# Substitutions in a minibinder against BceS

The target was the histidine kinase domain of the sensor protein BceS from Bacillus subtilis.

Target sequence: AWIHEVKTPLTAMHLIIDRMEEKALKSQLSYEWLRIHLLLDQQLHQKRISFIENDLSVEFIQLQPLIFKEIKDLQSWCIQKGIGFDIQLEAKEVLSDAKWLAFIIRQLLTNAVKYSEASEIEIKSFQKGEQTQLQVKDCGRGIDPKDVPRIFDKGFTSTTDHHDQASTGMGLYLAKKAAAPLLIHIDVESEFGAGTVFTLTFPIRN

Starting binder sequence: MIERRVRELAEGAWLVGELDTDTGYLLVEEIDLSKPGVDRYHMWFFDLDNPAFREELAPILRRTLERRARRAAAQ

Predicted starting complex, target first:
């Protein structure tokens, strides 16, 4: 309830920021707004995730508009970090819950943007056997091999990644927790210093 | 305002670029009628307050063309 009450003034702030004429300040405020928005979105999904099985609405989802919206929502952050996207869609649709799939993808994209600098994030969809896969690949810092088994743990943050600030450690945990009832498997492959690939594997369609 | 450019790469193949000059959003779509199975896009965002932002477009387009050439050579 409180989250919905906070979203109204946050939306109003976004509209005020959008009307600003001083572009340097507008860009800075847009980024700060985005940070708040992403935290609230994460909190909202955390509260709903325990009821996810009662919240599912399975439908055919077109990947292009879903992915484009999630990327556009990160625009101010991507400008700050010089991030672009290379998007290759062989598989065009999946059968899933649109809002929870969007949330999972958002967590993977925010993770990729967080650890990338001045580069392109690759998003690919394709068939592997009878299953559709969606990959998010960054060329960022990668994951320390000792941390790889723990990246999906609740609250996990790497000390090397967080000298700067404030990661709650909840994004990947919530993504994996949401993926399970959707029958989506999340795999990671990472090379420290070279980047990370997260792969979503969707269930076989009948 | 949308600035749109179309560049023909070969018969039946194009790059279609759209730059929103109000937001700094660039979308480049690769179209290849001989290979209809994969939709490919490049998306970038630019700081419109940077007077050299248009010079940042050339490296992006160059990389797009290079990637396409490598795919064509691999087939």

All structures and binding effects described here were computed, not measured.

## 1. T23L+F45H

The T23L+F45H variant showed a large predicted loss in binding relative to the starting design. The binder's F45, on strand 4, had rested against target I71, K72, Q75, C78 and I79; the more polar histidine kept only Q75 and I79. Binder loop position 23 traded a backbone hydrogen bond for packing. Poorer coverage of the target helix was a likely cause, though neither substitution was tested alone. The start remained the working design.

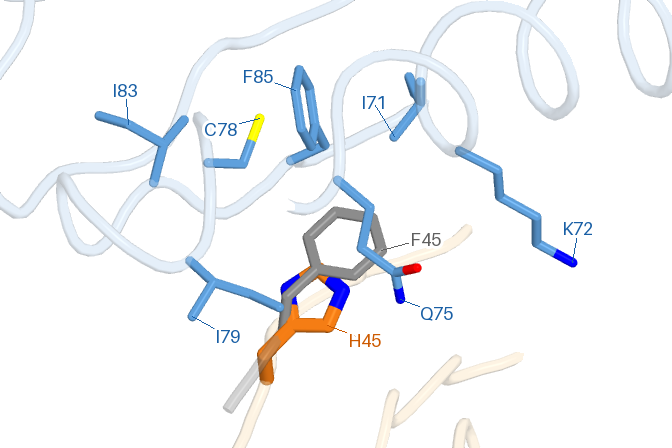
F45H beside target I71, K72, Q75 and I79, with the old side chain gray, the new one orange and target residues blue. In every panel, a dashed line is a polar contact in that particular model; the text goes by what most predictions agree on, which may be fewer bonds.

## 2. D39Y+R67N

With D39Y+R67N in place, the binder was predicted to bind about as well as before. Its strand 4 lost a salt bridge to target K92, and its helix lost bridges to target D86 and E120. New contacts, including a bridge from binder R40 to target E122, may have compensated. Neither substitution was kept.

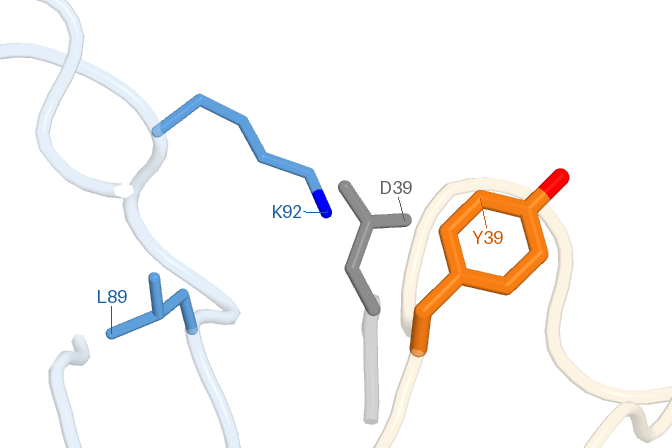
D39Y beside target L89 and K92.

## 3. L27Y+F53R

L27Y+F53R was modelled as a probable improvement. On binder strand 3, the longer tyrosine lay against target K72, whereas leucine had met target F68. The binder's helical R53 only grazed target I79 through G82, an area where arginine could offer hydrogen bonds that phenylalanine could not. Both entered the working design, their contributions unseparated.

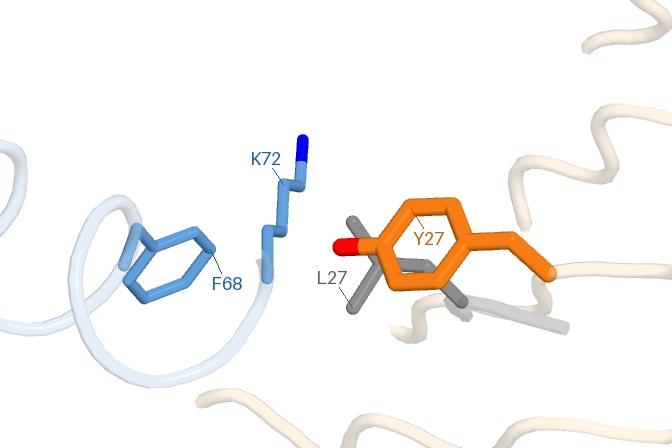
L27Y beside target F68 and K72, with the old binder laid onto the new pose.

## 4. E56R+P59R

Predicted binding for E56R+P59R was on a par with the working design. In the binder helix, R56 gained a hydrogen bond to the backbone of target G82, while R59 found no lasting partner. The extra bond brought no evident benefit, and the pair was set aside.

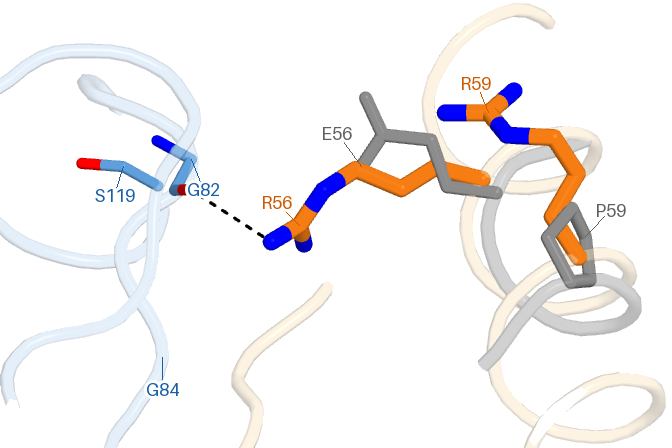
E56R and P59R with target G82, G84 and S119.

## 5. E29L+M43Q+R63E

Carrying E29L+M43Q+R63E, the binder was expected to bind much the same. Its L29 still touched target F68, and its Q43 preserved packing against target F68 and I71 and the backbone bond to target F85. Glutamine, unbranched like methionine, apparently filled similar space. Binder position 63 lost its salt bridge to target E120. Nothing was carried forward.

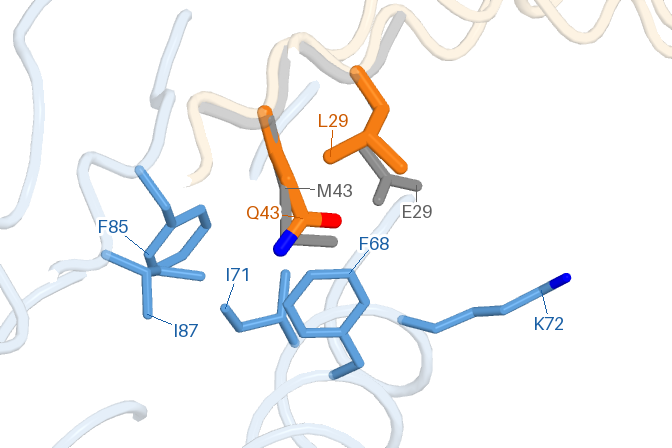
M43Q and E29L with target F68, I71, K72 and F85.

## 6. V16I+G37N+H42R

For V16I+G37N+H42R, the prediction was a slight improvement. On binder strand 4, R42 added a salt bridge to target D86, against which histidine had merely packed. Binder I16 made no stable target contact and N37 only marginal ones, so charge pairing was a plausible but unproven explanation. All three joined the working design.

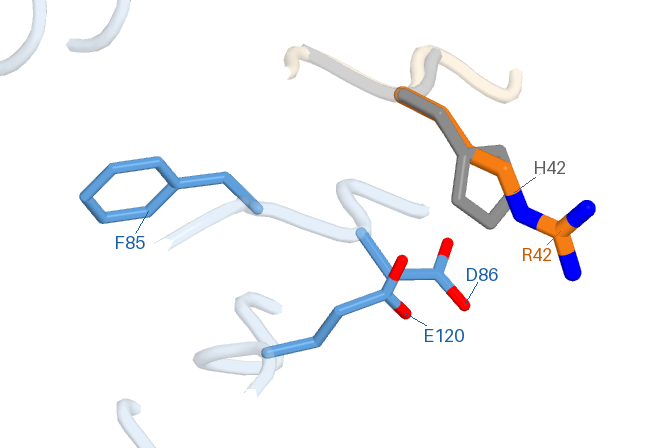
H42R beside target F85, D86 and E120.

## 7. R40Q+R42F

R40Q+R42F gave a large loss in computed binding and was rejected. Both binder arginines had formed salt bridges with target D86, which neither neutral replacement could do. The variant could not be placed reliably on the target, so this explanation rested on the old contacts alone.

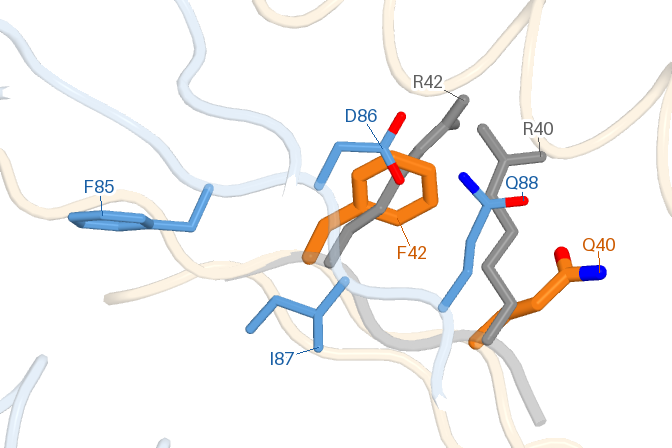
R42F and R40Q with target D86 and Q88.

## 8. G24W+M43Y

With G24W+M43Y, the binder was predicted to bind far worse. Its W24 made no persistent contact, while its Y43 left target I71 and K72 and hydrogen-bonded to target Q64. The binder shifted, and its T23 and Y25 lost contacts, suggesting that the added bulk fitted poorly. Both substitutions were discarded.

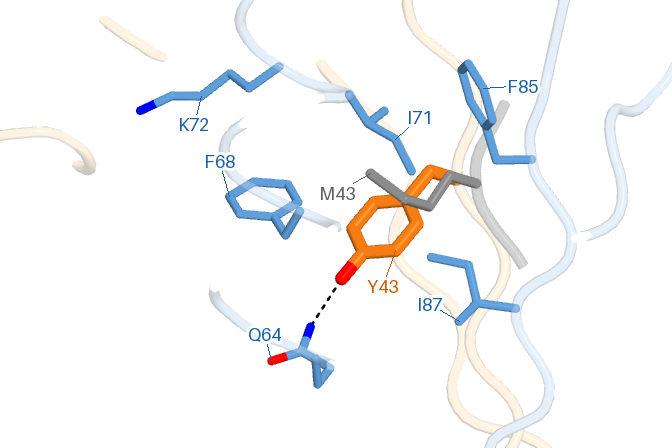
M43Y among target Q64, F68, I71 and K72.

## 9. R40L+Y41W

R40L+Y41W was modelled as a severe impairment, with no dependable binding arrangement, and was dropped. Leucine could not replace the binder's salt bridge to target D86. Tryptophan may also have crowded target Q64, F68 and I87, where binder Y41 had sat.

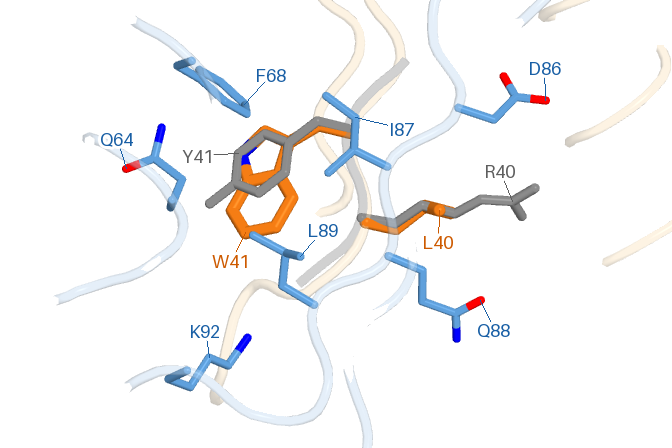
Y41W and R40L with target Q64, F68, D86 and I87.

## 10. F46V+P59R

F46V+P59R yielded a slight predicted gain over the working design, and both substitutions were kept. Binder position 46, on strand 4, only brushed target I79 before and after, and helix position 59 remained without a steady partner. The contacts did not explain the gain.

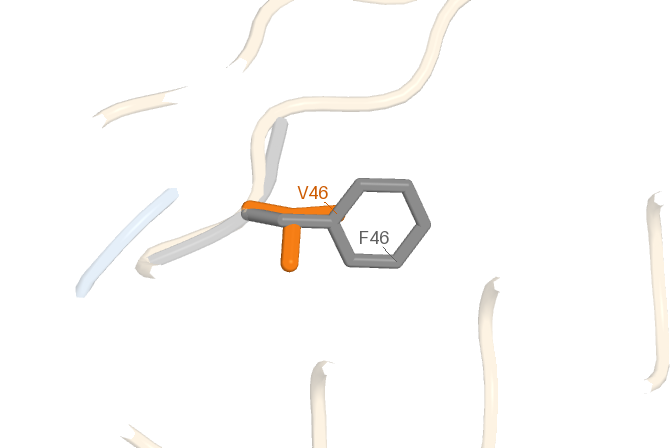
F46V, with no target residue close enough to be drawn.

## 11. N37R+Y41F

Given N37R+Y41F, the binder was expected to bind far worse. Its loop residue R37 gained a salt bridge to target E90, but its F41, lacking the tyrosine hydroxyl, lost packing against target I87. Binder T23 and Y25 also changed partners, so the damage may have involved a wider rearrangement. The working design stood.

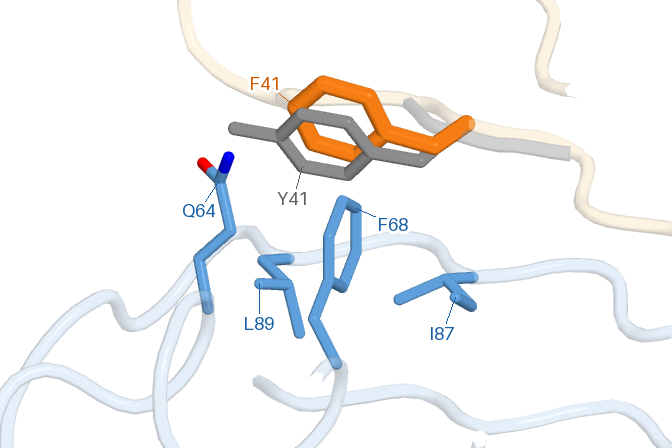
Y41F beside target Q64, F68 and I87.

## 12. Y41T+W44H

Y41T+W44H was computed to make little difference and was not adopted. Binder T41 retained contact with target F68 and the backbone bond to target I87, while binder H44 lost the hydrogen bond to target E120. Threonine suits β-strands, which may have offset its smaller packing surface.

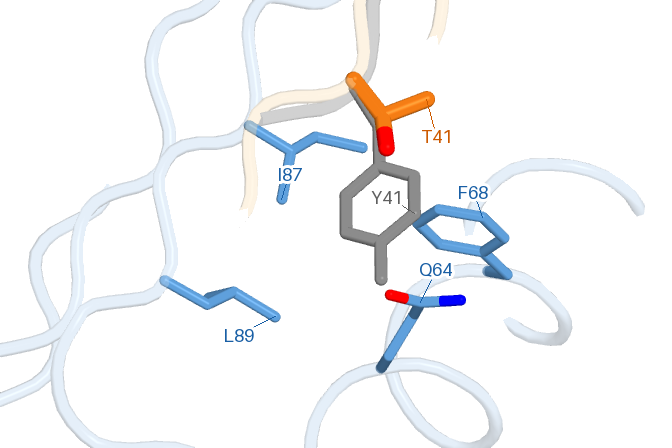
Y41T beside target Q64, F68 and I87.

## 13. T23E+R40T

Predicted binding for T23E+R40T fell far below that of the working design, and no reliable complex emerged. Binder T23 had touched target K23 and K26, and binder R40 had paired with target D86. Removing that arginine was again a suspect, although the loop change could have contributed. Neither was retained.

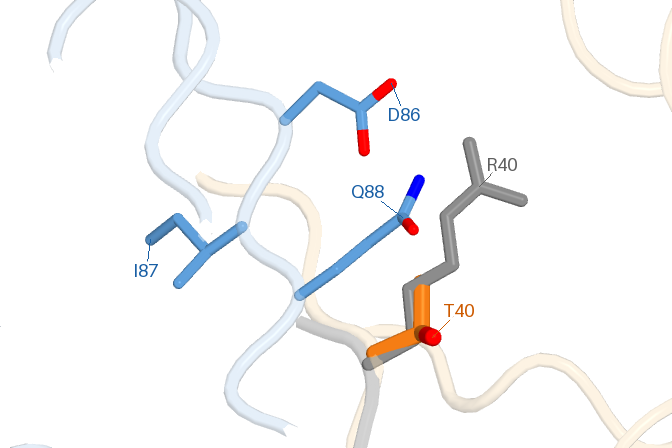
R40T beside target D86, I87 and Q88.

## 14. G24N+E56R

With G24N+E56R in place, the binder was predicted to bind better, and both substitutions were carried forward. Its N24 only skimmed target K23, and its R56 lightly touched target A118, S119 and E120. Binder R53 gained a hydrogen bond to the backbone of target Q80. Reversing a negative charge near target E120 may have helped, but E56R had brought no gain in variant 4, so N24 or the changed background could have mattered.

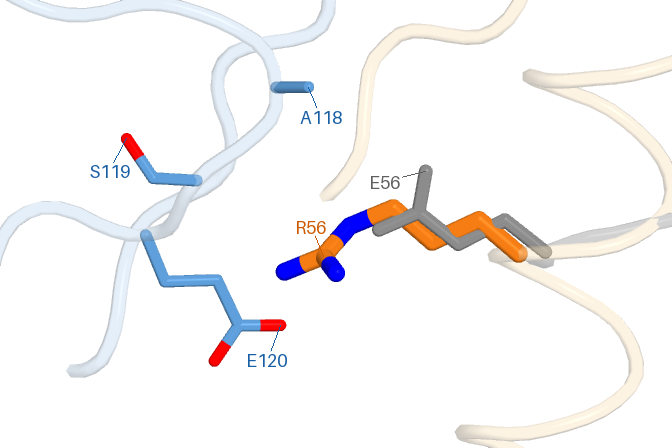
E56R near target A118, S119 and E120.

## 15. M43L+D47Y+R53Y

For M43L+D47Y+R53Y, the prediction was a severe impairment, with no trustworthy placement on the target. The tyrosines removed the charges behind two salt bridges, binder D47 to target K23 and binder R53 to target E117. Branched leucine may also have fitted poorly against target F68 and I71. All three were rejected.

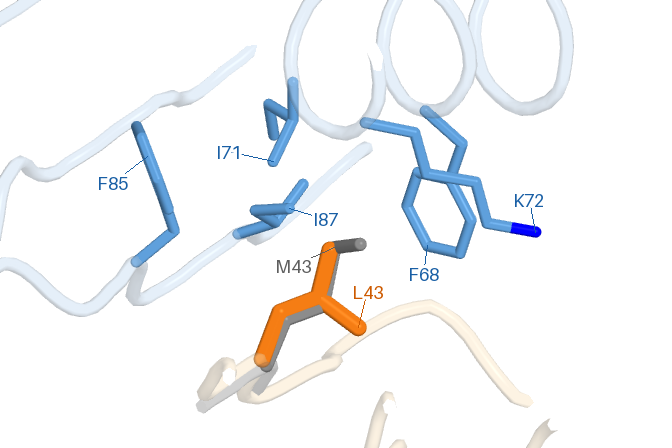
M43L among target F68, I71, K72 and F85.

## 16. Y25H+E29G+N37G

Y25H+E29G+N37G produced a loss in modelled binding and was not kept. Binder H25 held on to target I79 but exchanged packing against target K23 for a hydrogen bond to target S27. Binder G29 lost contact with target F68, and glycine's flexibility may have loosened strand 3. Binder position 37 stayed peripheral.

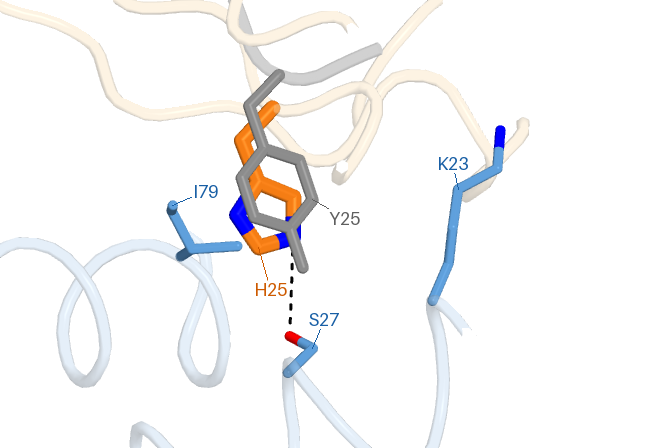
Y25H beside target K23, S27 and I79.

## 17. Y25E+Y27F+Y41A

Bearing Y25E+Y27F+Y41A, the binder was expected to bind worse. Its A41 kept the backbone bond but no longer reached target Q64 or F68, and its E25 lost packing against target K23. These losses perhaps outweighed the new contact between binder F27 and target F68. The working design was unchanged.

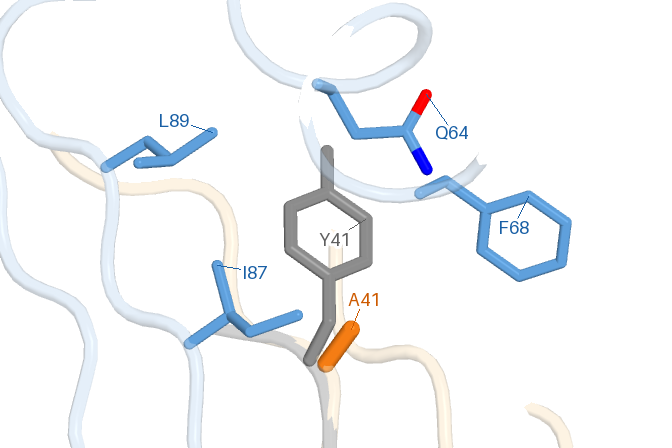
Y41A beside target Q64, F68 and I87.

## 18. P36Y+R40Y+M43T

P36Y+R40Y+M43T was computed to be a probable impairment and was discarded. Binder Y40 still lay against target Q88 but lost the salt bridge to target D86, and the binder's short T43 no longer reached target I71 or K72. Either loss could have mattered. Binder loop residue Y36 found no stable partner.

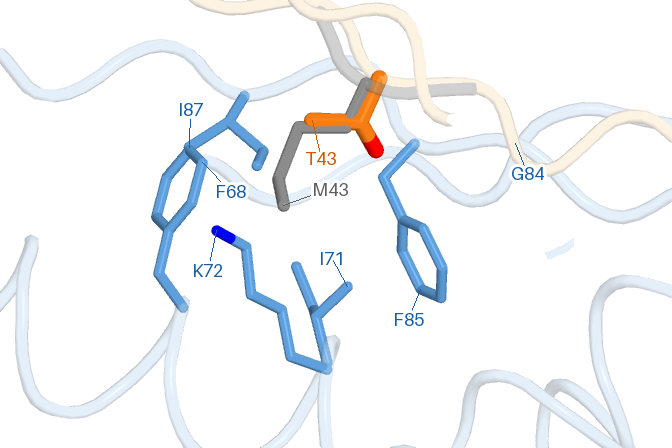
M43T among target F68, I71, K72 and F85.

## The final design and what the target favored

Variant 14 was the best overall, with a confidently modelled interface and far better predicted binding than the start. It carried V16I+G24N+L27Y+G37N+H42R+F46V+F53R+E56R+P59R.

Final binder sequence: MIERRVRELAEGAWLIGELDTDTNYLYVEEIDLSKPNVDRYRMWFVDLDNPARRERLARILRRTLERRARRAAAQ

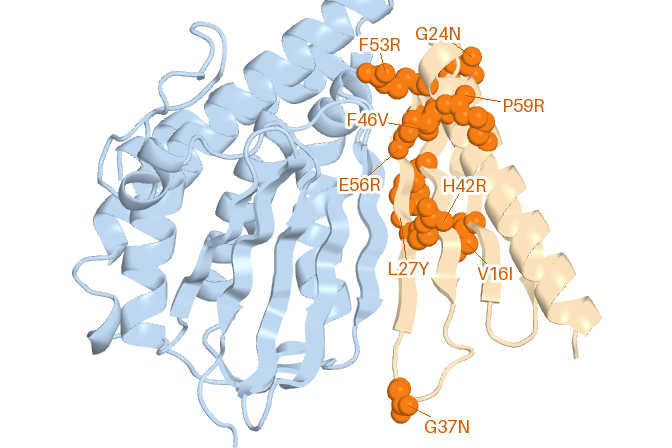
The final complex, with the target pale blue, the binder pale orange and side chains that differ from the start as orange spheres.

The predictions favored a binder whose strand 4 paired with the target's sheet, through backbone bonds from binder positions 39, 41 and 43 to target L89, I87 and F85. One face of that strand covered the target helix from Q64 to I79. This face was best served by phenylalanine at 45, an unbranched methionine or glutamine at 43, and tyrosine at 41, where threonine was also tolerated. Binder Y25, Y27 and E29 extended the packing from strand 3.

Near the target's acidic D86, E117 and E120, the predictions favored arginines at binder positions 40, 42 and 53, while binder D47 and D49 complemented target K23. Every variant lacking binder R40 fared worse, whereas the salt bridges from binder positions 39, 63 and 67 appeared dispensable. Because substitutions were always combined, these preferences remained inferences. Within that limit, the predictions argued against removing the binder's R40, replacing its F45 with histidine, or placing a bulky or branched side chain at its position 43.